# Fitting a nanobody to a zinc-ribbon protein

A serine lodged between two closely spaced cysteines marks the binding site on the target, a zinc-ribbon 15 domain-containing protein from Alphaproteobacteria. Beside it lie short strands and a helical patch rich in aromatic side chains. All structures here are predicted, and every effect on binding reflects a model's assessment of the interface, not a measurement.

Target: MVANFNRLDDLRLASMNVKAECGNCGHVGIVDGPKLWRWFAIHRWDATMTKVADHMRCSVCRRHPTMLTPTETSPSMDFGPCSEAEWKAVVARLRR

Starting nanobody: EVQLLESGGGEVQPGGSLRLSCAASGFTFSSSTMSWYRQAPGKQREWVSTISSDGSTNYAESVKGRFTISRDNAKNTLYLQMSSLRAEDTAVYYCAKIVNDWILDGEDGDDYNYWGQGTLVTVKP

Here is the predicted structure of the unmutated complex.
Amino acid sequence: MVANFNRLDDLRLASMNVKAECGNCGHVGIVDGPKLWRWFAIHRWDATMTKVADHMRCSVCRRHPTMLTPTETSPSMDFGPCSEAEWKAVVARLRR
Amino acid sequence: EVQLLESGGGEVQPGGSLRLSCAASGFTFSSSTMSWYRQAPGKQREWVSTISSDGSTNYAESVKGRFTISRDNAKNTLYLQMSSLRAEDTAVYYCAKIVNDWILDGEDGDDYNYWGQGTLVTVKP
């Protein structure tokens, strides 16, 4: 197991999720790590943990998270496609 | 099916007050993050306020101190108490159920959130 979680790839390999904390309003959410990795992969974005926050905004106050930490805590059901068909639809949209 | 129905809009004089309501059904209201947005004629829709499932609130800078968001989980109803209204507050106000805790780049603006039909608030000049 990687001792440091420097990339979303490391979290995916360890089946870890992401605890995202908003330093402005204190909101905390648990994002599905493998889904987040896949979202970044299909968009071809930099998956380095220091860059991940740039693509995220708090649903409460709309600022970037100030802290992203690995966690085994289960995510909410709030993020992203739920089936391969939905994932394929997103990819099709992106490749148009 | 998620349904959100706004009410309480109308005409008001500057400095006046209105209370907007949003009746929610088709989902577990008490565990949902809820927001108000507004759209003035010819402008993009803008965020106004959000209340999380634990009751934590946040406000756009333009409405802080004048608007209060609240929820009644027993009645599945979201509220926006608006005070000290100004002409700039004239807009259609929308209730929204927020699906994601975090908003990702690359999402369509409406892909995951649910929206009501809107209620018009007019503040006379």

Numbering runs sequentially along each chain, not by an antibody scheme. The binder's CDR3 loop makes most of the initial contacts. Its D101, I103 and D105 pair backbone to backbone with target S59, R57 and H55, while its W102 lies against the strands and its L104 meets target L36, W39 and F79. This design is the first incumbent, the running best from which each candidate is made and against which it is judged.

## 1. W102F/L104I/D105E

W102F/L104I/D105E leaves computed binding about level, and the incumbent stays. The phenylalanine covers much the same strand surface as tryptophan, the isoleucine trades target W39 for M56, and the glutamate keeps the hydrogen bonds to target W39 and H55. As a group, these conservative substitutions appear tolerated.

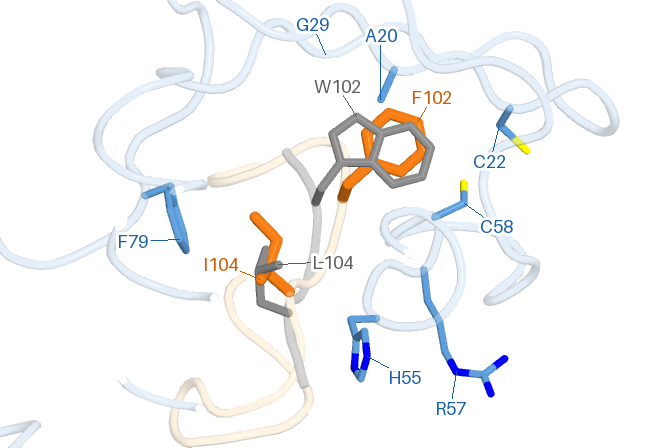
W102F and L104I near target C22, C58 and F79, with old side chains gray, new ones orange and target residues blue. Here and below, any dashes link polar atoms that lie close in one sampled model; a bond that most other predictions lack is treated as absent in the text.

## 2. V99Y/D101W/D105G

With V99Y/D101W/D105G, computed binding goes down. The candidate cannot be placed reliably, so its contacts are unknown. Both replaced aspartates hydrogen-bond to the target in the incumbent. Added aromatic bulk or glycine's flexibility could unsettle the loop, but no single cause is isolated.

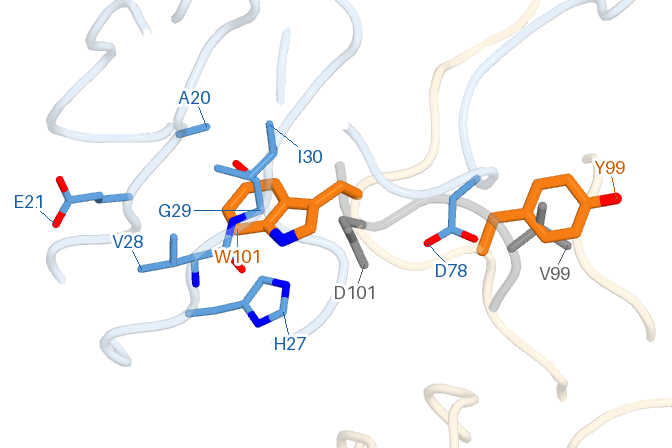
D101W and V99Y laid onto the incumbent's pose, near target H27, G29 and D78.

## 3. N100I

N100I is predicted to bind much more tightly and becomes the incumbent. Isoleucine retains asparagine's backbone hydrogen bond to target S59. The gains lie farther along CDR3, where binder E107 reaches target F79 and binder D110 forms a salt bridge and a backbone hydrogen bond with target R62. The β-branched side chain may favor a loop shape that permits them.

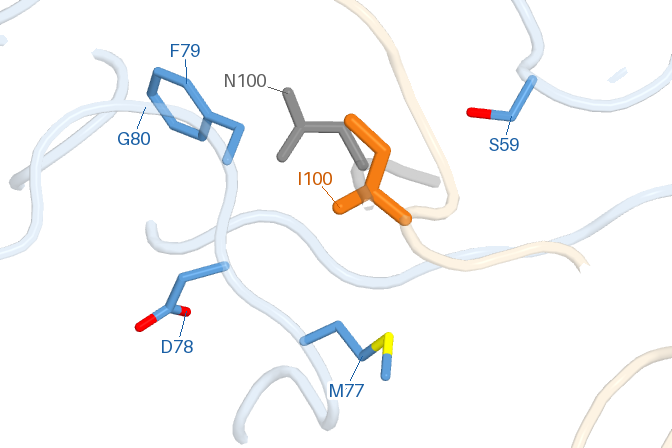
N100I beside target S59, M77 and F79.

## 4. L104I

L104I alone lowers computed binding and is set aside. Moving the branch toward the backbone preserves contact with target L36 and F79 but exchanges W39 for M56. Binder D110 also loses its bonds to target R62, so the cost may lie partly elsewhere in the loop.

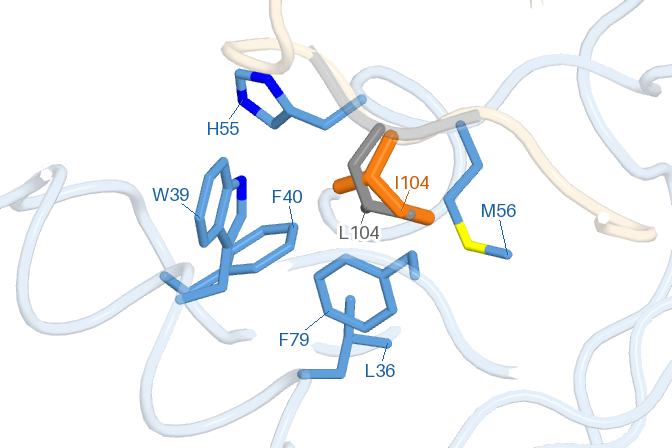
L104I among target L36, W39, M56 and F79.

## 5. D111L

Computed binding drops sharply with D111L. This CDR3 aspartate only grazes target R62, and leucine finds no lasting partner. Nearby, binder D108 loses a salt bridge to target R93, and binder D110 its backbone bond to R62. The aspartate may therefore help organize its acidic neighbors.

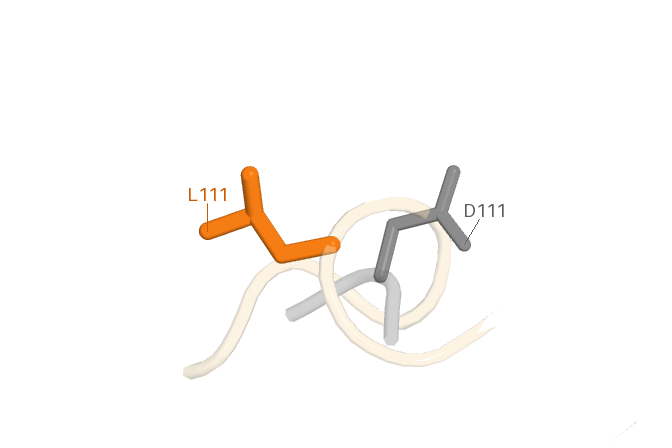
D111L with the incumbent laid onto the new pose and no target residue near enough to draw.

## 6. I100G/W102F/L104I

The candidate I100G/W102F/L104I is predicted to bind far more weakly. Glycine keeps the backbone bond to target S59 and phenylalanine stays on the strands, but binder I104 misses target W39 and binder D110 releases target R62. A looser loop is a plausible result of glycine, although L104I already carries a cost in this incumbent.

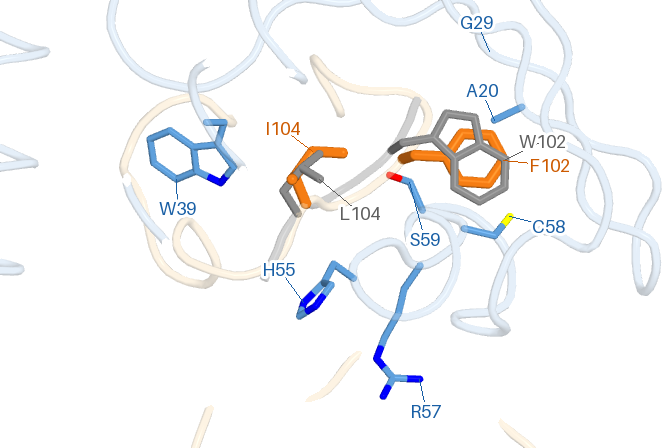
W102F and L104I near target G29, W39 and C58.

## 7. V99Y/I100H/G106P

V99Y/I100H/G106P sends computed binding steeply down, and no dependable arrangement emerges. In the incumbent, the backbones of binder I100 and G106 bond to target S59 and R93. Proline lacks an amide hydrogen and cannot adopt many of glycine's conformations, but either new aromatic side chain could also disturb CDR3.

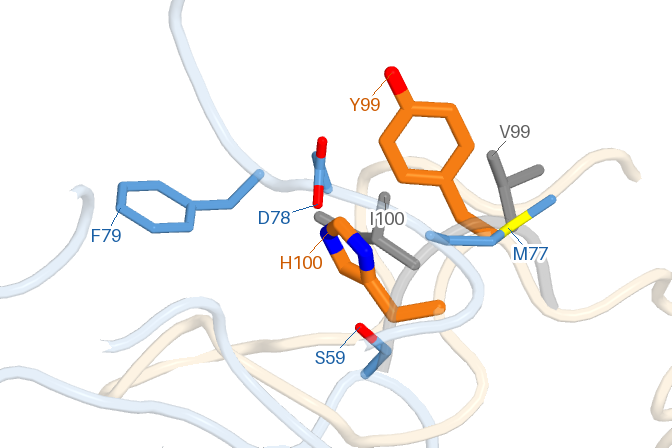
I100H and V99Y laid onto the incumbent's pose, beside target S59, M77 and F79.

## 8. D105Q

D105Q is predicted to bind more weakly. The longer, neutral glutamine still rests against target W45 and H55 and keeps the hydrogen bonds to W39 and H55. The contacts do not explain the decline.

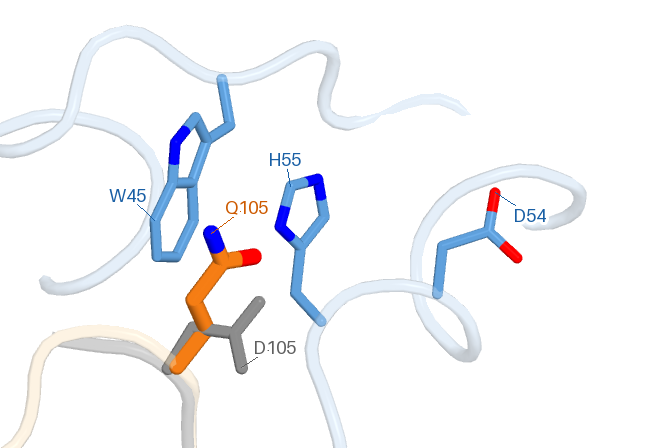
D105Q beside target W45, D54 and H55.

## 9. I98V

With I98V, computed binding falls a long way. Isoleucine at the base of CDR3 leans on target V60, whereas the shorter valine merely brushes S59. The framework shifts too: binder Y37 and W47 leave target V60 and C25 for R62. Losing one methylene group apparently changes how the nanobody sits on this cysteine-bearing loop.

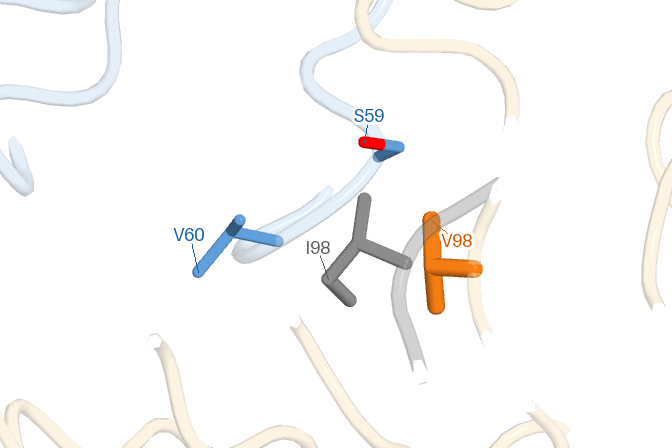
I98V next to target S59 and V60.

## 10. D101W

D101W greatly reduces computed binding. The backbone bonds to target S59 survive, but the hydrogen bond to target H27 and the contact with G29 disappear. Although the indole touches target H27 and M77, a small polar group seems better suited here. In CDR2, binder N58 also parts from target C25 and G26.

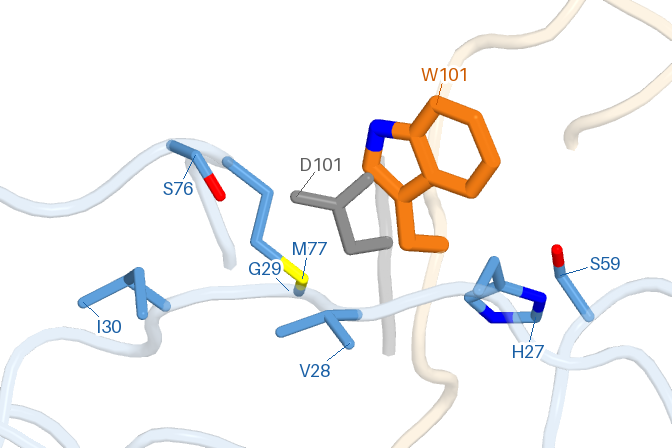
D101W among target H27, G29, S59 and M77.

## 11. W102R/G106H/E107I

Much weaker binding is predicted for W102R/G106H/E107I, with no trustworthy placement. Binder W102 normally covers a largely nonpolar surface that includes target A20, V31, M56 and P65. A charged arginine probably suits it poorly, though the other substitutions may contribute by disturbing hydrogen bonds to target R93 and G80.

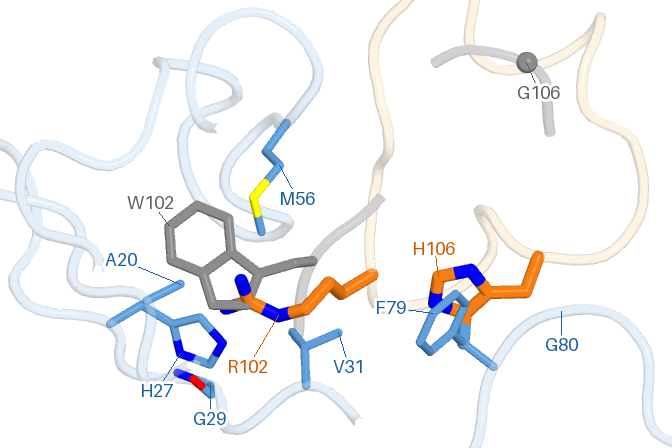
W102R and G106H with target A20, V31, M56 and F79.

## 12. N58Q/I98D/D111W

Computed binding goes far down with N58Q/I98D/D111W, and the binder's position is uncertain. The substitutions lengthen a CDR2 residue lying against target C25 and G26, put a charge where isoleucine meets target V60, and remove an acid near target R62. The result agrees with the sensitivity of binder positions 98 and 111, without apportioning blame.

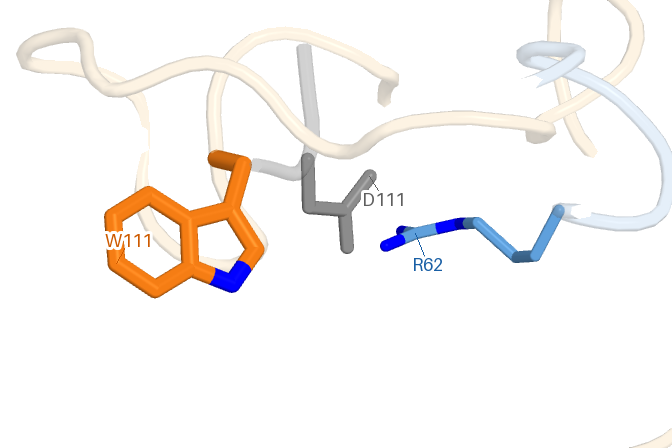
D111W laid onto the incumbent's pose, near target R62.

## 13. D110R

The charge reversal D110R lowers computed binding. The salt bridge and backbone bond to target R62 vanish, and the new arginine only skims target G80. Repulsion between the arginines is a reasonable inference, and binder D108 also loses its pairing with target R93.

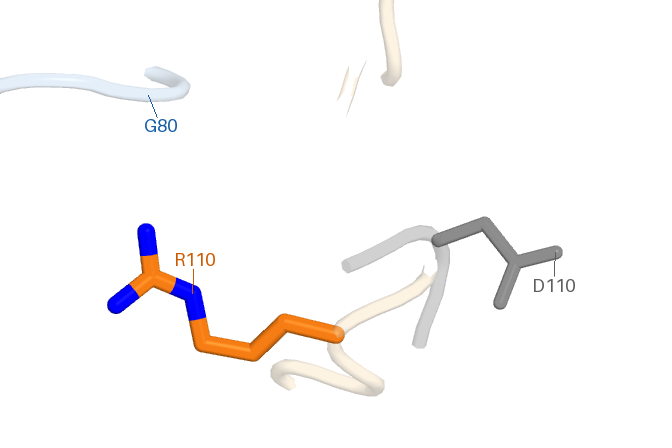
D110R near target G80, with the incumbent laid onto the new pose.

## 14. L104I/E107L/G109E

L104I/E107L/G109E is predicted to bind more tightly, and all three join N100I in the incumbent. Binder I104 again trades target W39 for M56. Binder L107 gives up glutamate's hydrogen bond to target G80 but offers a nonpolar surface to W39 and F79, which may compensate. Binder E109 has no stable partner. Binder Y37 and W47 move to target R62, as they do with I98V, so that shift alone cannot explain the gain.

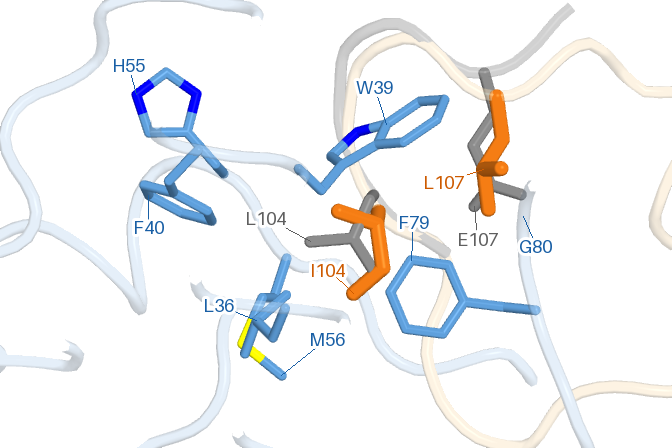
L104I and E107L among target L36, W39, M56 and F79.

## 15. T33I/N58Y/W102F

Computed binding goes up with T33I/N58Y/W102F, which becomes the incumbent. In CDR1, isoleucine settles against target V60, which threonine scarcely reaches. In CDR2, tyrosine gives up a hydrogen bond to target C61 while covering both V60 and C61. Binder F102 remains on the strands and adds a backbone bond to target S59. Better enclosure of V60 may help, but the credit cannot be divided.

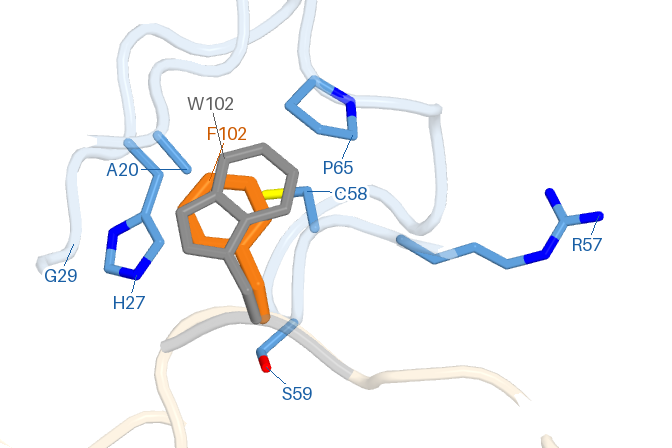
W102F among target A20, H27, C58, S59 and P65.

## 16. D105Y

D105Y leaves computed binding essentially unchanged and is not kept. The backbone bonds to target W39 and H55 persist. Tyrosine swaps the side-chain hydrogen bond from target H55 to R57 and spreads over M56 and R57. A negative charge thus seems dispensable here, at least when other contacts replace it.

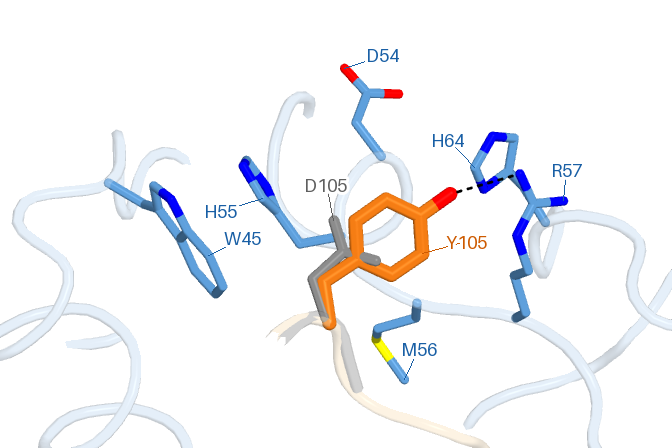
D105Y beside target W45, H55, M56 and R57.

## 17. I104S

I104S is predicted to bind more weakly, so the incumbent stands. Serine hydrogen-bonds to the backbone of target H55 and still touches F79, but no longer reaches L36 or M56. The polar bond apparently does not repay the lost hydrophobic packing.

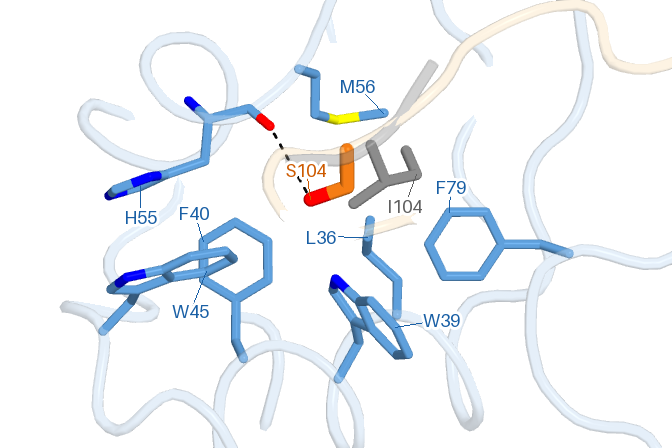
I104S among target L36, H55, M56 and F79.

## What the target wants

The best design is candidate 15, which carries T33I/N58Y/N100I/W102F/L104I/E107L/G109E and is predicted to bind far more tightly than the start.

Final nanobody: EVQLLESGGGEVQPGGSLRLSCAASGFTFSSSIMSWYRQAPGKQREWVSTISSDGSTYYAESVKGRFTISRDNAKNTLYLQMSSLRAEDTAVYYCAKIVIDFIIDGLDEDDYNYWGQGTLVTVKP

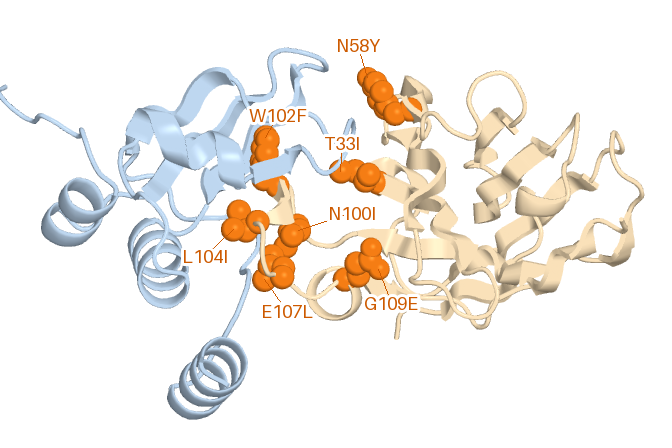
The final complex, with the target pale blue, the binder pale orange and side chains that differ from the start as orange spheres.

The predictions favor a CDR3 whose backbone at positions 101, 103 and 105 pairs with target S59, R57 and H55. Around that spine they favor isoleucine at binder positions 98 and 100, a small polar aspartate at 101, and an aromatic ring at 102. Aliphatic side chains at 104 and 107, taken together, suit the target patch of L36, W39, M56 and F79. Binder position 105 accepts aspartate or tyrosine better than glutamine. Outside CDR3, the favored design surrounds target V60 with help from binder I33 and Y58, while framework Y37 and W47 meet target R62.

The predictions disfavor shortening binder I98, placing bulk at 101, putting serine at 104, reversing the charge at 110, or replacing the acid at 111 with a hydrophobic group. Combinations that bring glycine, proline or arginine into the central stretch of CDR3 also fare poorly. Residues with little direct contact deserve care, since they may shape the loop that presents all the others.